User: The target is a polymerase nucleotidyl transferase domain-containing protein from a Candidatus Bathyarchaeota archaeon, possibly just one domain of it.

Target sequence: MSHQTCLEVVKRNRYKIRESVEEFLDIRQLRAVEIFVFKSRVTGTCKPYSDIDIYVQLDEKHRGLVALEGGLWADKRVLHKGVYNIPSPIIEIIQEGEHKGREITLDITLGIDSVPPLPTKYIGKKWFMKLSDVI

Starting minibinder, 77 residues: SIDRADARRFKAELEQALQEYRRRRRDLEARGGSGSERAEARRAALRSLYSIYHRYMADYPDDPELFRLLKRFLQRI

A model of the two together, with the target as the first chain:
């Protein structure tokens, strides 16, 4: 997939993405300092069915909440992933071609850092951008 | 750190919210509530637990025990 093709999925679904992120935050009574898209949709290494990865920066006062999410692995970057099996929103279902029927879902990561976490496989790449800059 | 009296009150509020959710869940089961109604009951319970958490967070902003306790209750809905 090209960089432009990977980001086009984000752009064409911008209203559903915003609505989903806002609902997620509203239920949890959290306010975003900033919202980023990151990982393969930004680096241009996405597959057609890749998740849309969103990072929400929270106020530093939420350090405890972010630090204790997930228990065992105590990952400072993930809140509620895997807790209570709350389904990831389906943003788009691929309508044609080899991957017809595959679901593109939204994956939300919370943190207090002003930059999303850098996965090892994206070292040396531009791997995030503000959601507002995409849409 | 959260003092003992506030910790007991916090837990009691979380327990009360959980019991309200369980009552609503039982009512929906008895009358054959829809999947949409069950989802709304869970969302309302989540909102209630987080509302309680944030009130105590305002007074104890760096206490990790608050989220640890919240997490225990989140796992029960």
């Amino acid at each position: 997939m090209s960089h432009q093709t990977c980001l086009e999925v984000v752009k064409r679904n911008r209203y559903k993405i915003r609505e989903s992120v806002e609902e997620f935050l509203d239920i949890r009574q959290l306010r975003a300092v900033e919202i980023f898209v990151f990982k393969s949709r930004v680096t241009g290494t996405c597959k057609p069915y890749s998740d849309i990865d969103i990072y929400v920066q929270l106020d530093e006062k939420h350090r405890g909440l972010v630090a204790l999410e997930g228990g065992l692995w105590a990952d400072k970057r993930v809140l509620h992933k895997g807790v209570y099996n709350i389904p990831s929103p389906i943003i788009e279902i691929i309508q044609e071609g080899e991957h017809k029927g595959r679901e593109i879902t939204l994956d939300i990561t919370l943190g207090i850092d002003s930059v999303p976490p850098l996965p090892t496989k994206y070292i040396g790449k531009k791997w995030f951008m503000k959601l507002s800059d995409v849409i | 750190s959260i003092d003992r009296a506030d910790a007991r009150r916090f837990k009691a509020e979380l327990e009360q919210a959980l019991q309200e959710y369980r009552r609503r869940r039982r009512d929906l089961e008895a009358r054959g509530g829809s999947g949409s109604e069950r989802a709304e009951a869970r969302r309302a319970a989540l909102r209630s637990l987080y509302s309680i958490y944030h009130r105590y967070m305002a007074d104890y902003p760096d206490d990790p025990e608050l989220f640890r306790l919240l997490k225990r209750f989140l796992q029960r809905i």

Where does the binder sit?

Advisor: On a largely helical site. Binder helix 2 meets target D26, I27, R28, Q29 and I86, while helix 3 rests on target L65 and L68. All structures and binding effects here are computed predictions, with no experimental test behind them. Each trial is compared with the best design so far, the baseline.

User: What does the substitution F67Y do in helix 3?

Advisor: Predicted affinity holds about steady, so the baseline stays. Either ring lies against target L65 and L68, and the added hydroxyl appears to offer little.

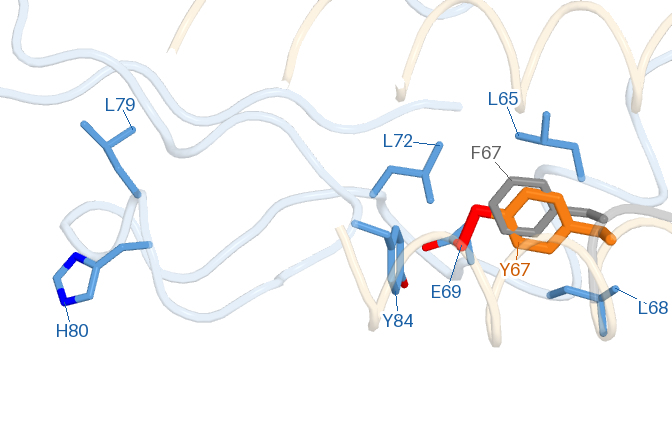
F67Y near target L65 and L68, with the old side chain gray, the new one orange and target residues blue. Each close-up shows one of several predicted models, with close polar atoms joined by dashes; a bond that most other predictions lack is treated as absent in the text.

User: And P64D, K71Q and R76W, all in helix 3?

Advisor: Predicted affinity falls. Binder P64 and K71 graze target L68, whereas D64 only brushes target G64 and Q71 has no lasting partner. Binder position 76 stays unengaged. These faint contacts leave the loss unexplained.

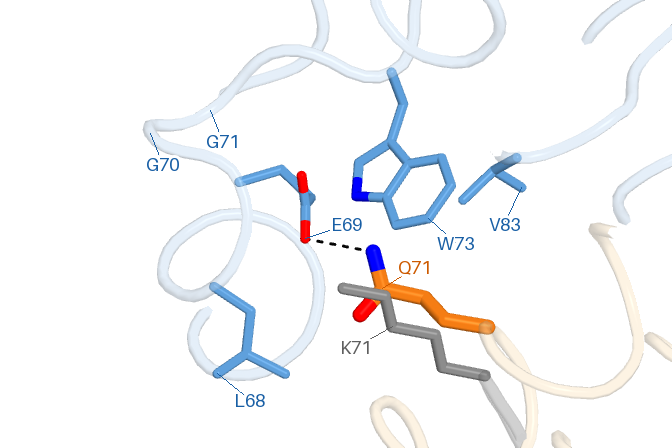
K71Q near target L68, E69 and W73.

User: What about D62N in the loop with Q75R in helix 3?

Advisor: Predicted affinity rises, and both substitutions enter the baseline. Neither original residue has a stable contact, but N62 now brushes target K61 and G64, and R75 grazes target N85. Both make the binder more positive, though their contributions cannot be separated.

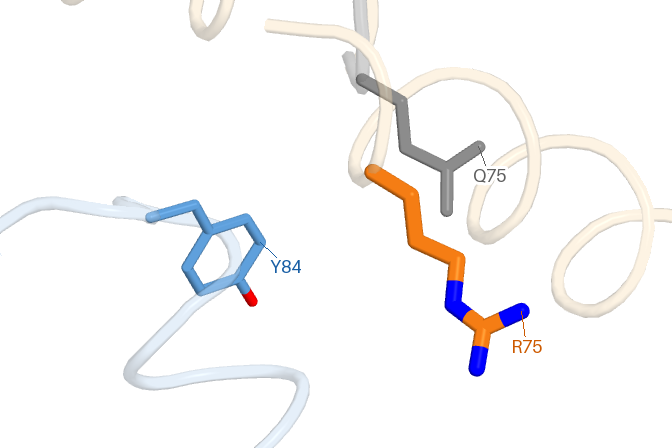
Q75R near target Y84.

User: How do R42E and R43L fare in helix 2?

Advisor: They lower predicted affinity. Binder position 42 trades packing against target I86 for a glancing contact with Y84, while L43 still meets target I27. The lost packing or the removal of two positive charges may be responsible.

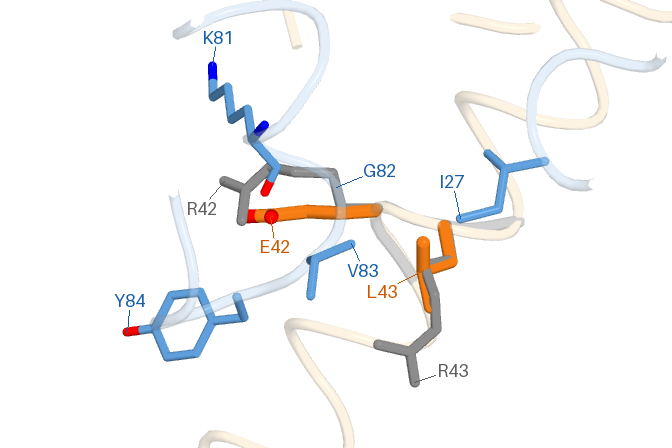
R42E and R43L near target I27 and Y84, with the old binder overlaid on the new pose.

User: And R47Y with S51F, further along that helix?

Advisor: Predicted affinity falls sharply. In the baseline, R47 forms a salt bridge with target D26 and a backbone hydrogen bond with Q29, which binder S51 grazes. The variant cannot be placed reliably, so lost charge pairing and aromatic crowding are only possibilities.

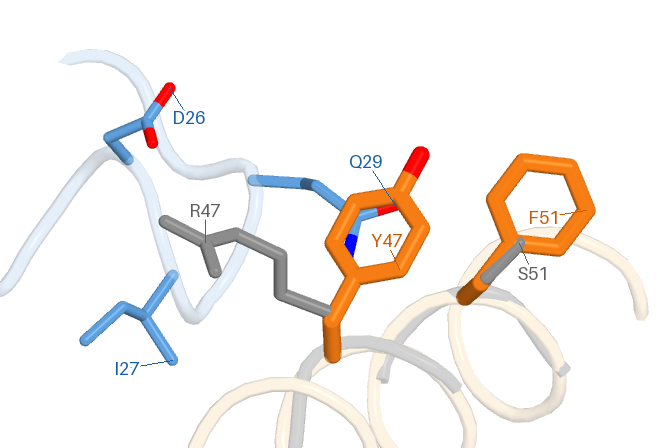
R47Y and S51F near target D26 and Q29, with the variant overlaid on the earlier pose.

User: What follows from M57D, N62R and K71M?

Advisor: A large fall in predicted affinity. At the end of helix 2, D57 loses methionine's light contacts with target K61 and H62. Binder R62 lies against target R63, bringing like charges together, and M71 swaps a salt bridge with target D75 for packing on Y84. These electrostatic costs plausibly outweigh a new bridge from binder R43 to target E23.

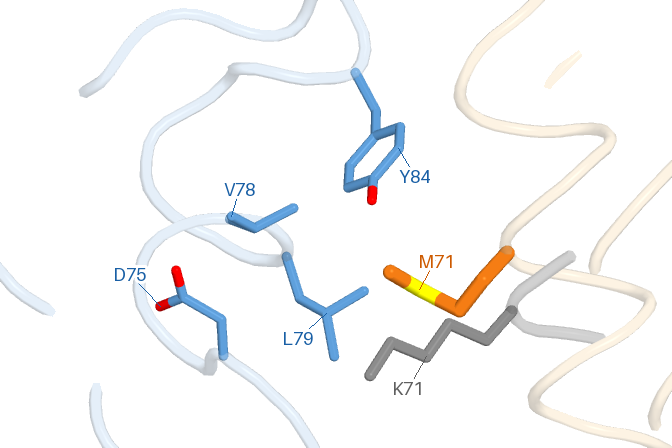
K71M near target D75 and Y84.

User: Suppose F67Y comes with L74K, also in helix 3?

Advisor: Predicted affinity falls. Binder position 74 exchanges packing on target Y84 for a salt bridge with E69, and the ring at 67 moves from target G64 and L65 to L65 and L68. The binder shifts, gaining some contacts but losing R47's hydrogen bond to target Q29. Since F67Y alone is about neutral in the starting design, L74K is the likelier cause.

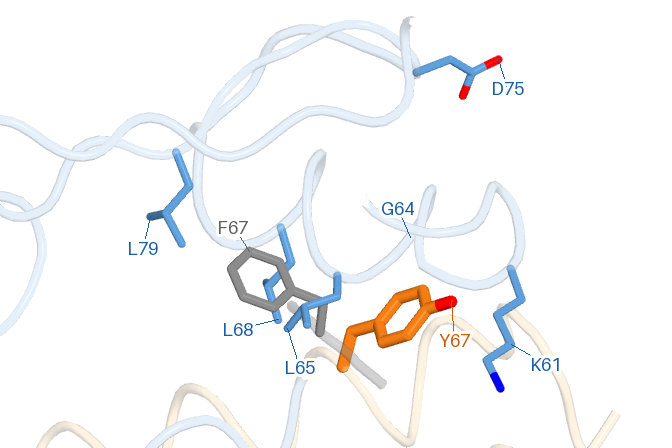
F67Y near target G64, L65 and L68.

User: What about N62H with I77H at the C terminus?

Advisor: Here predicted affinity drops. Binder H62 rests more fully on target K61 than asparagine does, and the terminal residue's backbone hydrogen bond moves from target N85 to V83. Binder R43 also gains target E23, so the contacts offer no clear explanation.

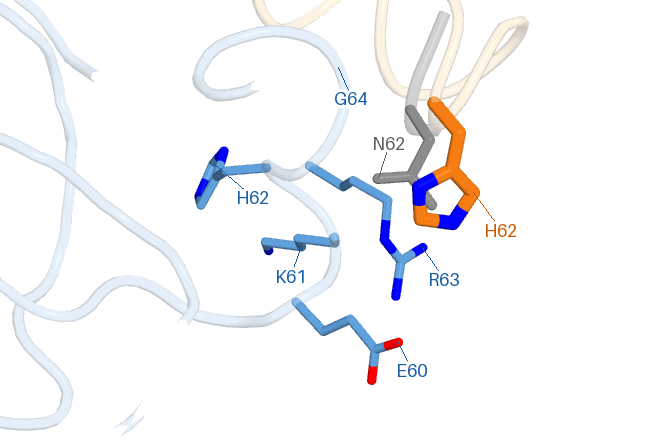
N62H near target K61, R63 and G64.

User: And L46F alone, in helix 2?

Advisor: Predicted affinity falls steeply. Leucine sits against target I27, whereas phenylalanine meets target V83 instead. Both are hydrophobic, so shape probably matters: the broad, rigid ring may not fit beside I27.

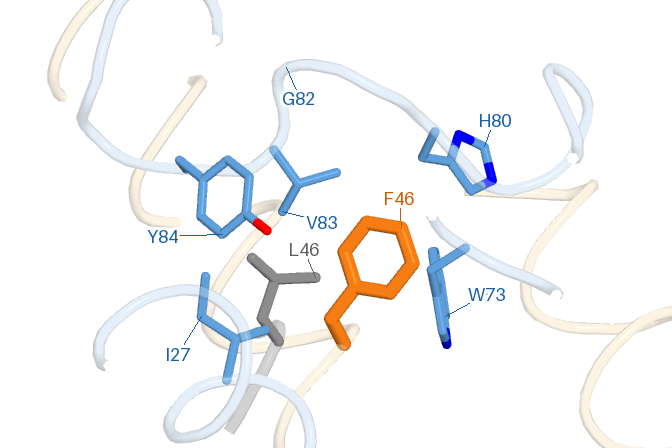
L46F near target I27 and V83.

User: How does the trial of S51Y, H54N and L74E go?

Advisor: Predicted affinity drops a long way. Binder H54 hydrogen-bonds to the backbone of target R28 and Q29, which the shorter N54 only grazes. Y51, like serine, just brushes target Q29, and E74 leaves target Y84 for a salt bridge with R28. The binder shifts, and despite gains elsewhere, its Y53 and F67 lose target L65. Several losses could contribute.

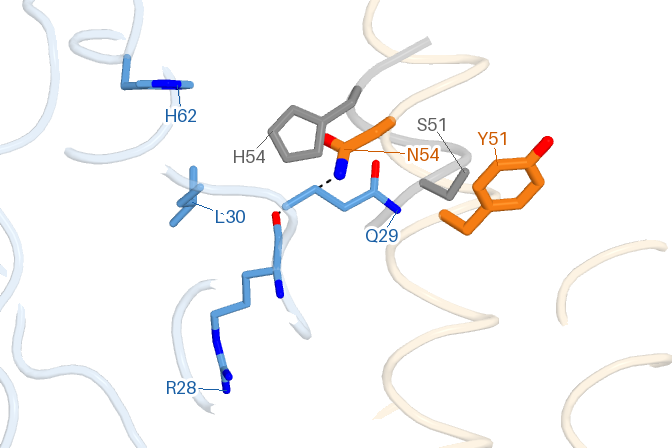
H54N and S51Y near target R28 and Q29.

User: What do M57Y and P64Q do?

Advisor: They bring predicted affinity down sharply. Y57 turns a light touch on target K61 into packing and a hydrogen bond to its backbone, while binder position 64 stays unengaged. Binder R43 gains target E23, but H54 loses its packing on target Q29. Tyrosine may disturb that neighbor, though the contacts hardly explain so large a fall.

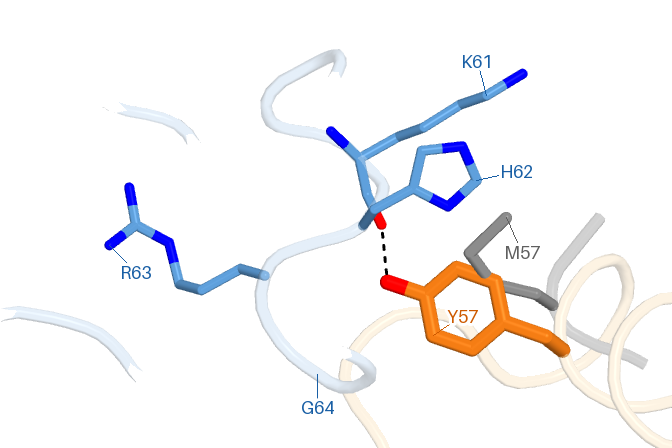
M57Y near target K61 and H62.

User: And Y50H in helix 2 with F67D?

Advisor: Predicted affinity falls. H50 keeps target R28 and adds W73, while D67 keeps target G64 but loses L65. The pose shifts, separating binder L74 from target Y84. A carboxylate probably suits the leucine surface poorly, but this trial does not isolate it.

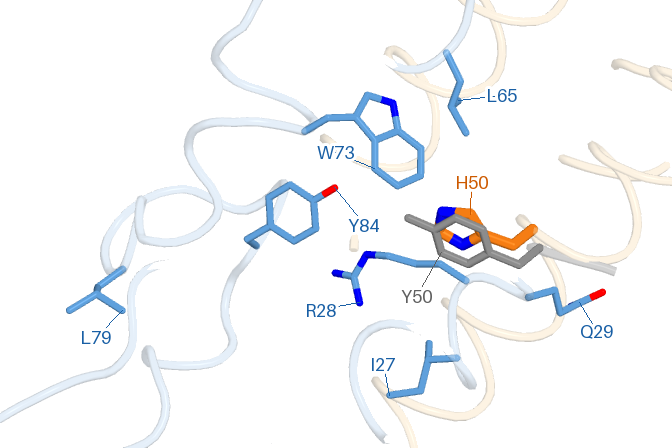
Y50H near target R28 and W73.

User: What happens with H54Q and L74H?

Advisor: Predicted affinity falls heavily, and no dependable pose emerges. The substitutions remove the ring that bonds to the backbone of target R28 and Q29, and the leucine that meets target Y84. Either loss could matter.

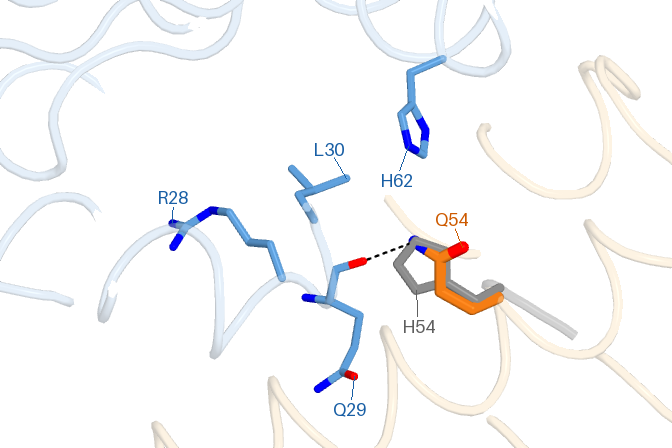
H54Q near target R28 and Q29.

User: And R43Q together with R47E?

Advisor: Predicted affinity plunges. Q43 still rests on target I27, and E47 joins it there while keeping the backbone hydrogen bond with target Q29. The salt bridge with target D26 is gone, however. Putting an acid where arginine pairs with that aspartate is a plausible cause, though R43Q may share the cost.

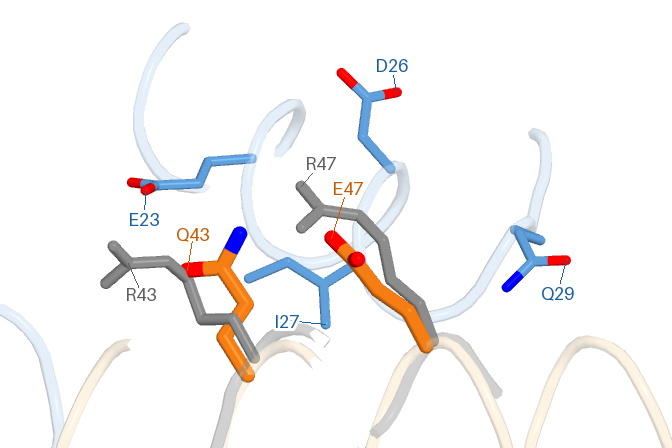
R47E and R43Q near target E23, D26, I27 and Q29.

User: How about Y50H, Y53E and N62L?

Advisor: The fall in predicted affinity is large. In the baseline, helix 2 lays Y50 against target R28 and Y53 against target L65, while N62 grazes target K61 and G64. Losing both tyrosines may strip away useful packing, but the variant's placement is too uncertain to tell.

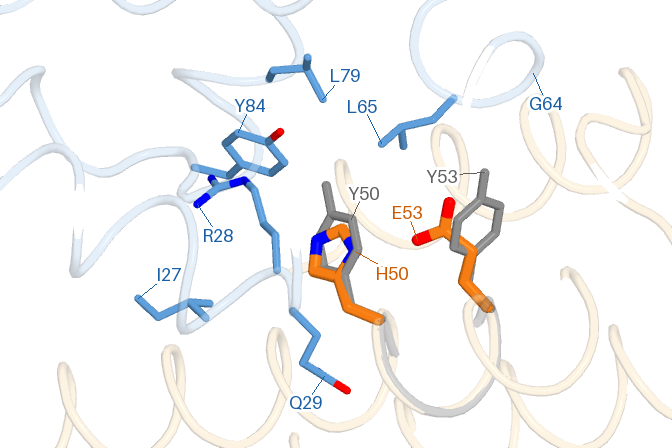
Y50H and Y53E near target R28 and L65, with the variant overlaid on the earlier pose.

User: What comes of L46I, M57S and F67Y?

Advisor: Predicted affinity is essentially unchanged, and the baseline stays. I46 keeps target I27 and adds R28 and I86, S57 gives up the faint contacts with target K61 and H62, and Y67 adds target L79 to G64 and L65. Each substitution may be tolerated, or gains and losses may cancel.

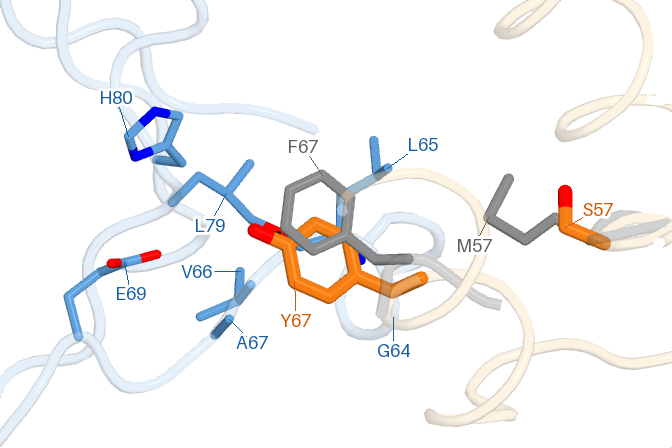
F67Y and M57S near target G64, L65 and L79.

User: And R47I, S51L and I77H?

Advisor: Predicted affinity falls steeply. Isoleucine cannot replace binder R47's charge pairing with target D26, leucine adds bulk near target Q29, and histidine replaces the residue bonded to target N85. The new contacts are uncertain without a trustworthy pose, but the result fits the other trials that remove R47.

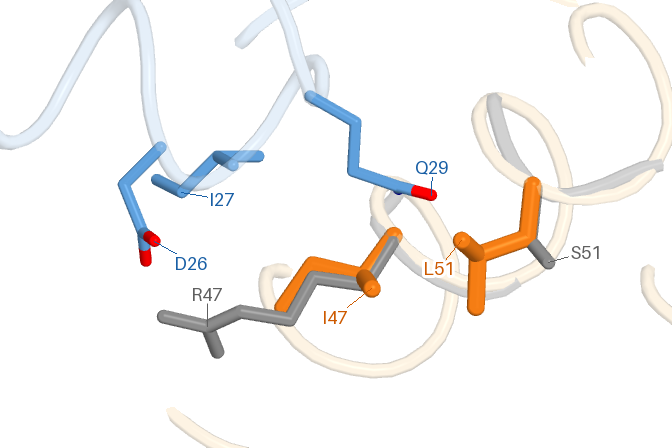
R47I and S51L near target D26 and Q29, with the variant overlaid on the earlier pose.

User: What does F67M do by itself?

Advisor: It raises predicted affinity and joins the baseline. Methionine lies on target G64 and L65, as phenylalanine does. Meanwhile binder N62 gains hydrogen bonds to the backbone of target K61 and G64, and binder R43 pairs with target E23. A slimmer, flexible side chain may let the nearby loop settle closer.

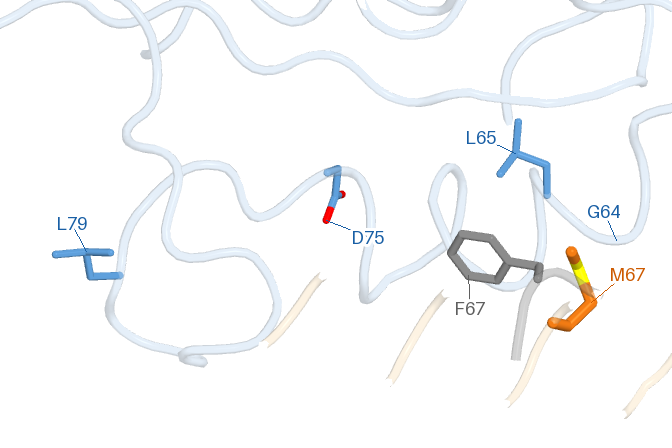
F67M near target G64 and L65.

User: And R22D in helix 1, with L46M and M67L?

Advisor: Predicted affinity rises, so all three are kept. Binder position 22 has no lasting contact before or after. M46 keeps target I27 but loses I86, L67 keeps target G64 and exchanges L65 for L68, and binder N62 now rests against target R63. A better hydrophobic fit is plausible, but no single substitution can take the credit.

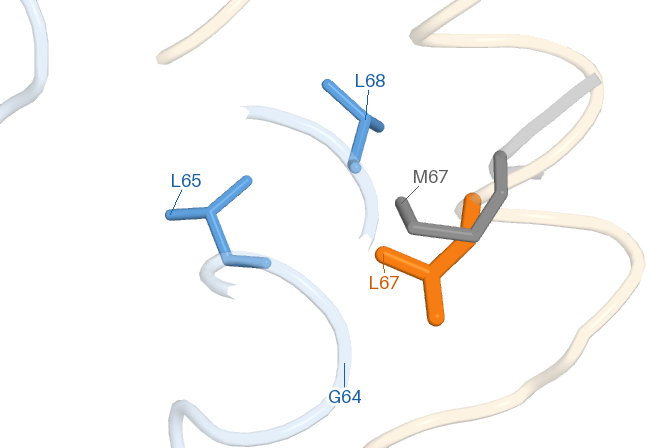
M67L near target G64, L65 and L68.

User: Which design comes out best?

Advisor: The one carrying R22D, L46M, D62N, F67L and Q75R. Its predicted affinity is far above the starting design's, and its interface is confidently modeled.

Final sequence: SIDRADARRFKAELEQALQEYDRRRRDLEARGGSGSERAEARRAAMRSLYSIYHRYMADYPNDPELLRLLKRFLRRI

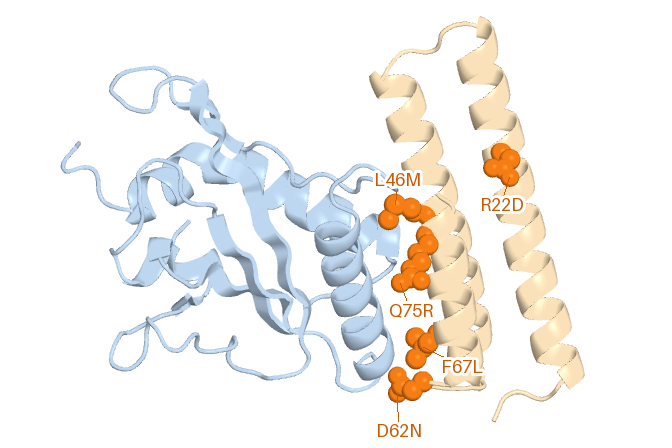
The final complex, with the target pale blue, the binder pale orange and side chains that differ from the start as orange spheres.

User: So what does this target want from a binder?

Advisor: On helix 2, the predictions favor arginines at 43 and 47, pairing with target E23 and D26, and a nonaromatic hydrophobic residue at 46 against target I27. Binder Y50 covers target I27 and R28 and hydrogen-bonds to E69, Y53 meets target L65, and H54 holds the backbone of target R28 and Q29.

In the loop, they favor a small, neutral, polar residue at 62, where asparagine bonds to the target backbone. Helix 3 does best with methionine or leucine at 67. Binder L70, K71 and L74 cover target L68 and L72, and R75 pairs with target D75.

The clearest thing to avoid is phenylalanine at binder position 46. Predicted affinity also falls whenever R47, Y50 or H54 is replaced, or a charge is put at binder position 53, 67 or 74, although those lessons come from combined substitutions.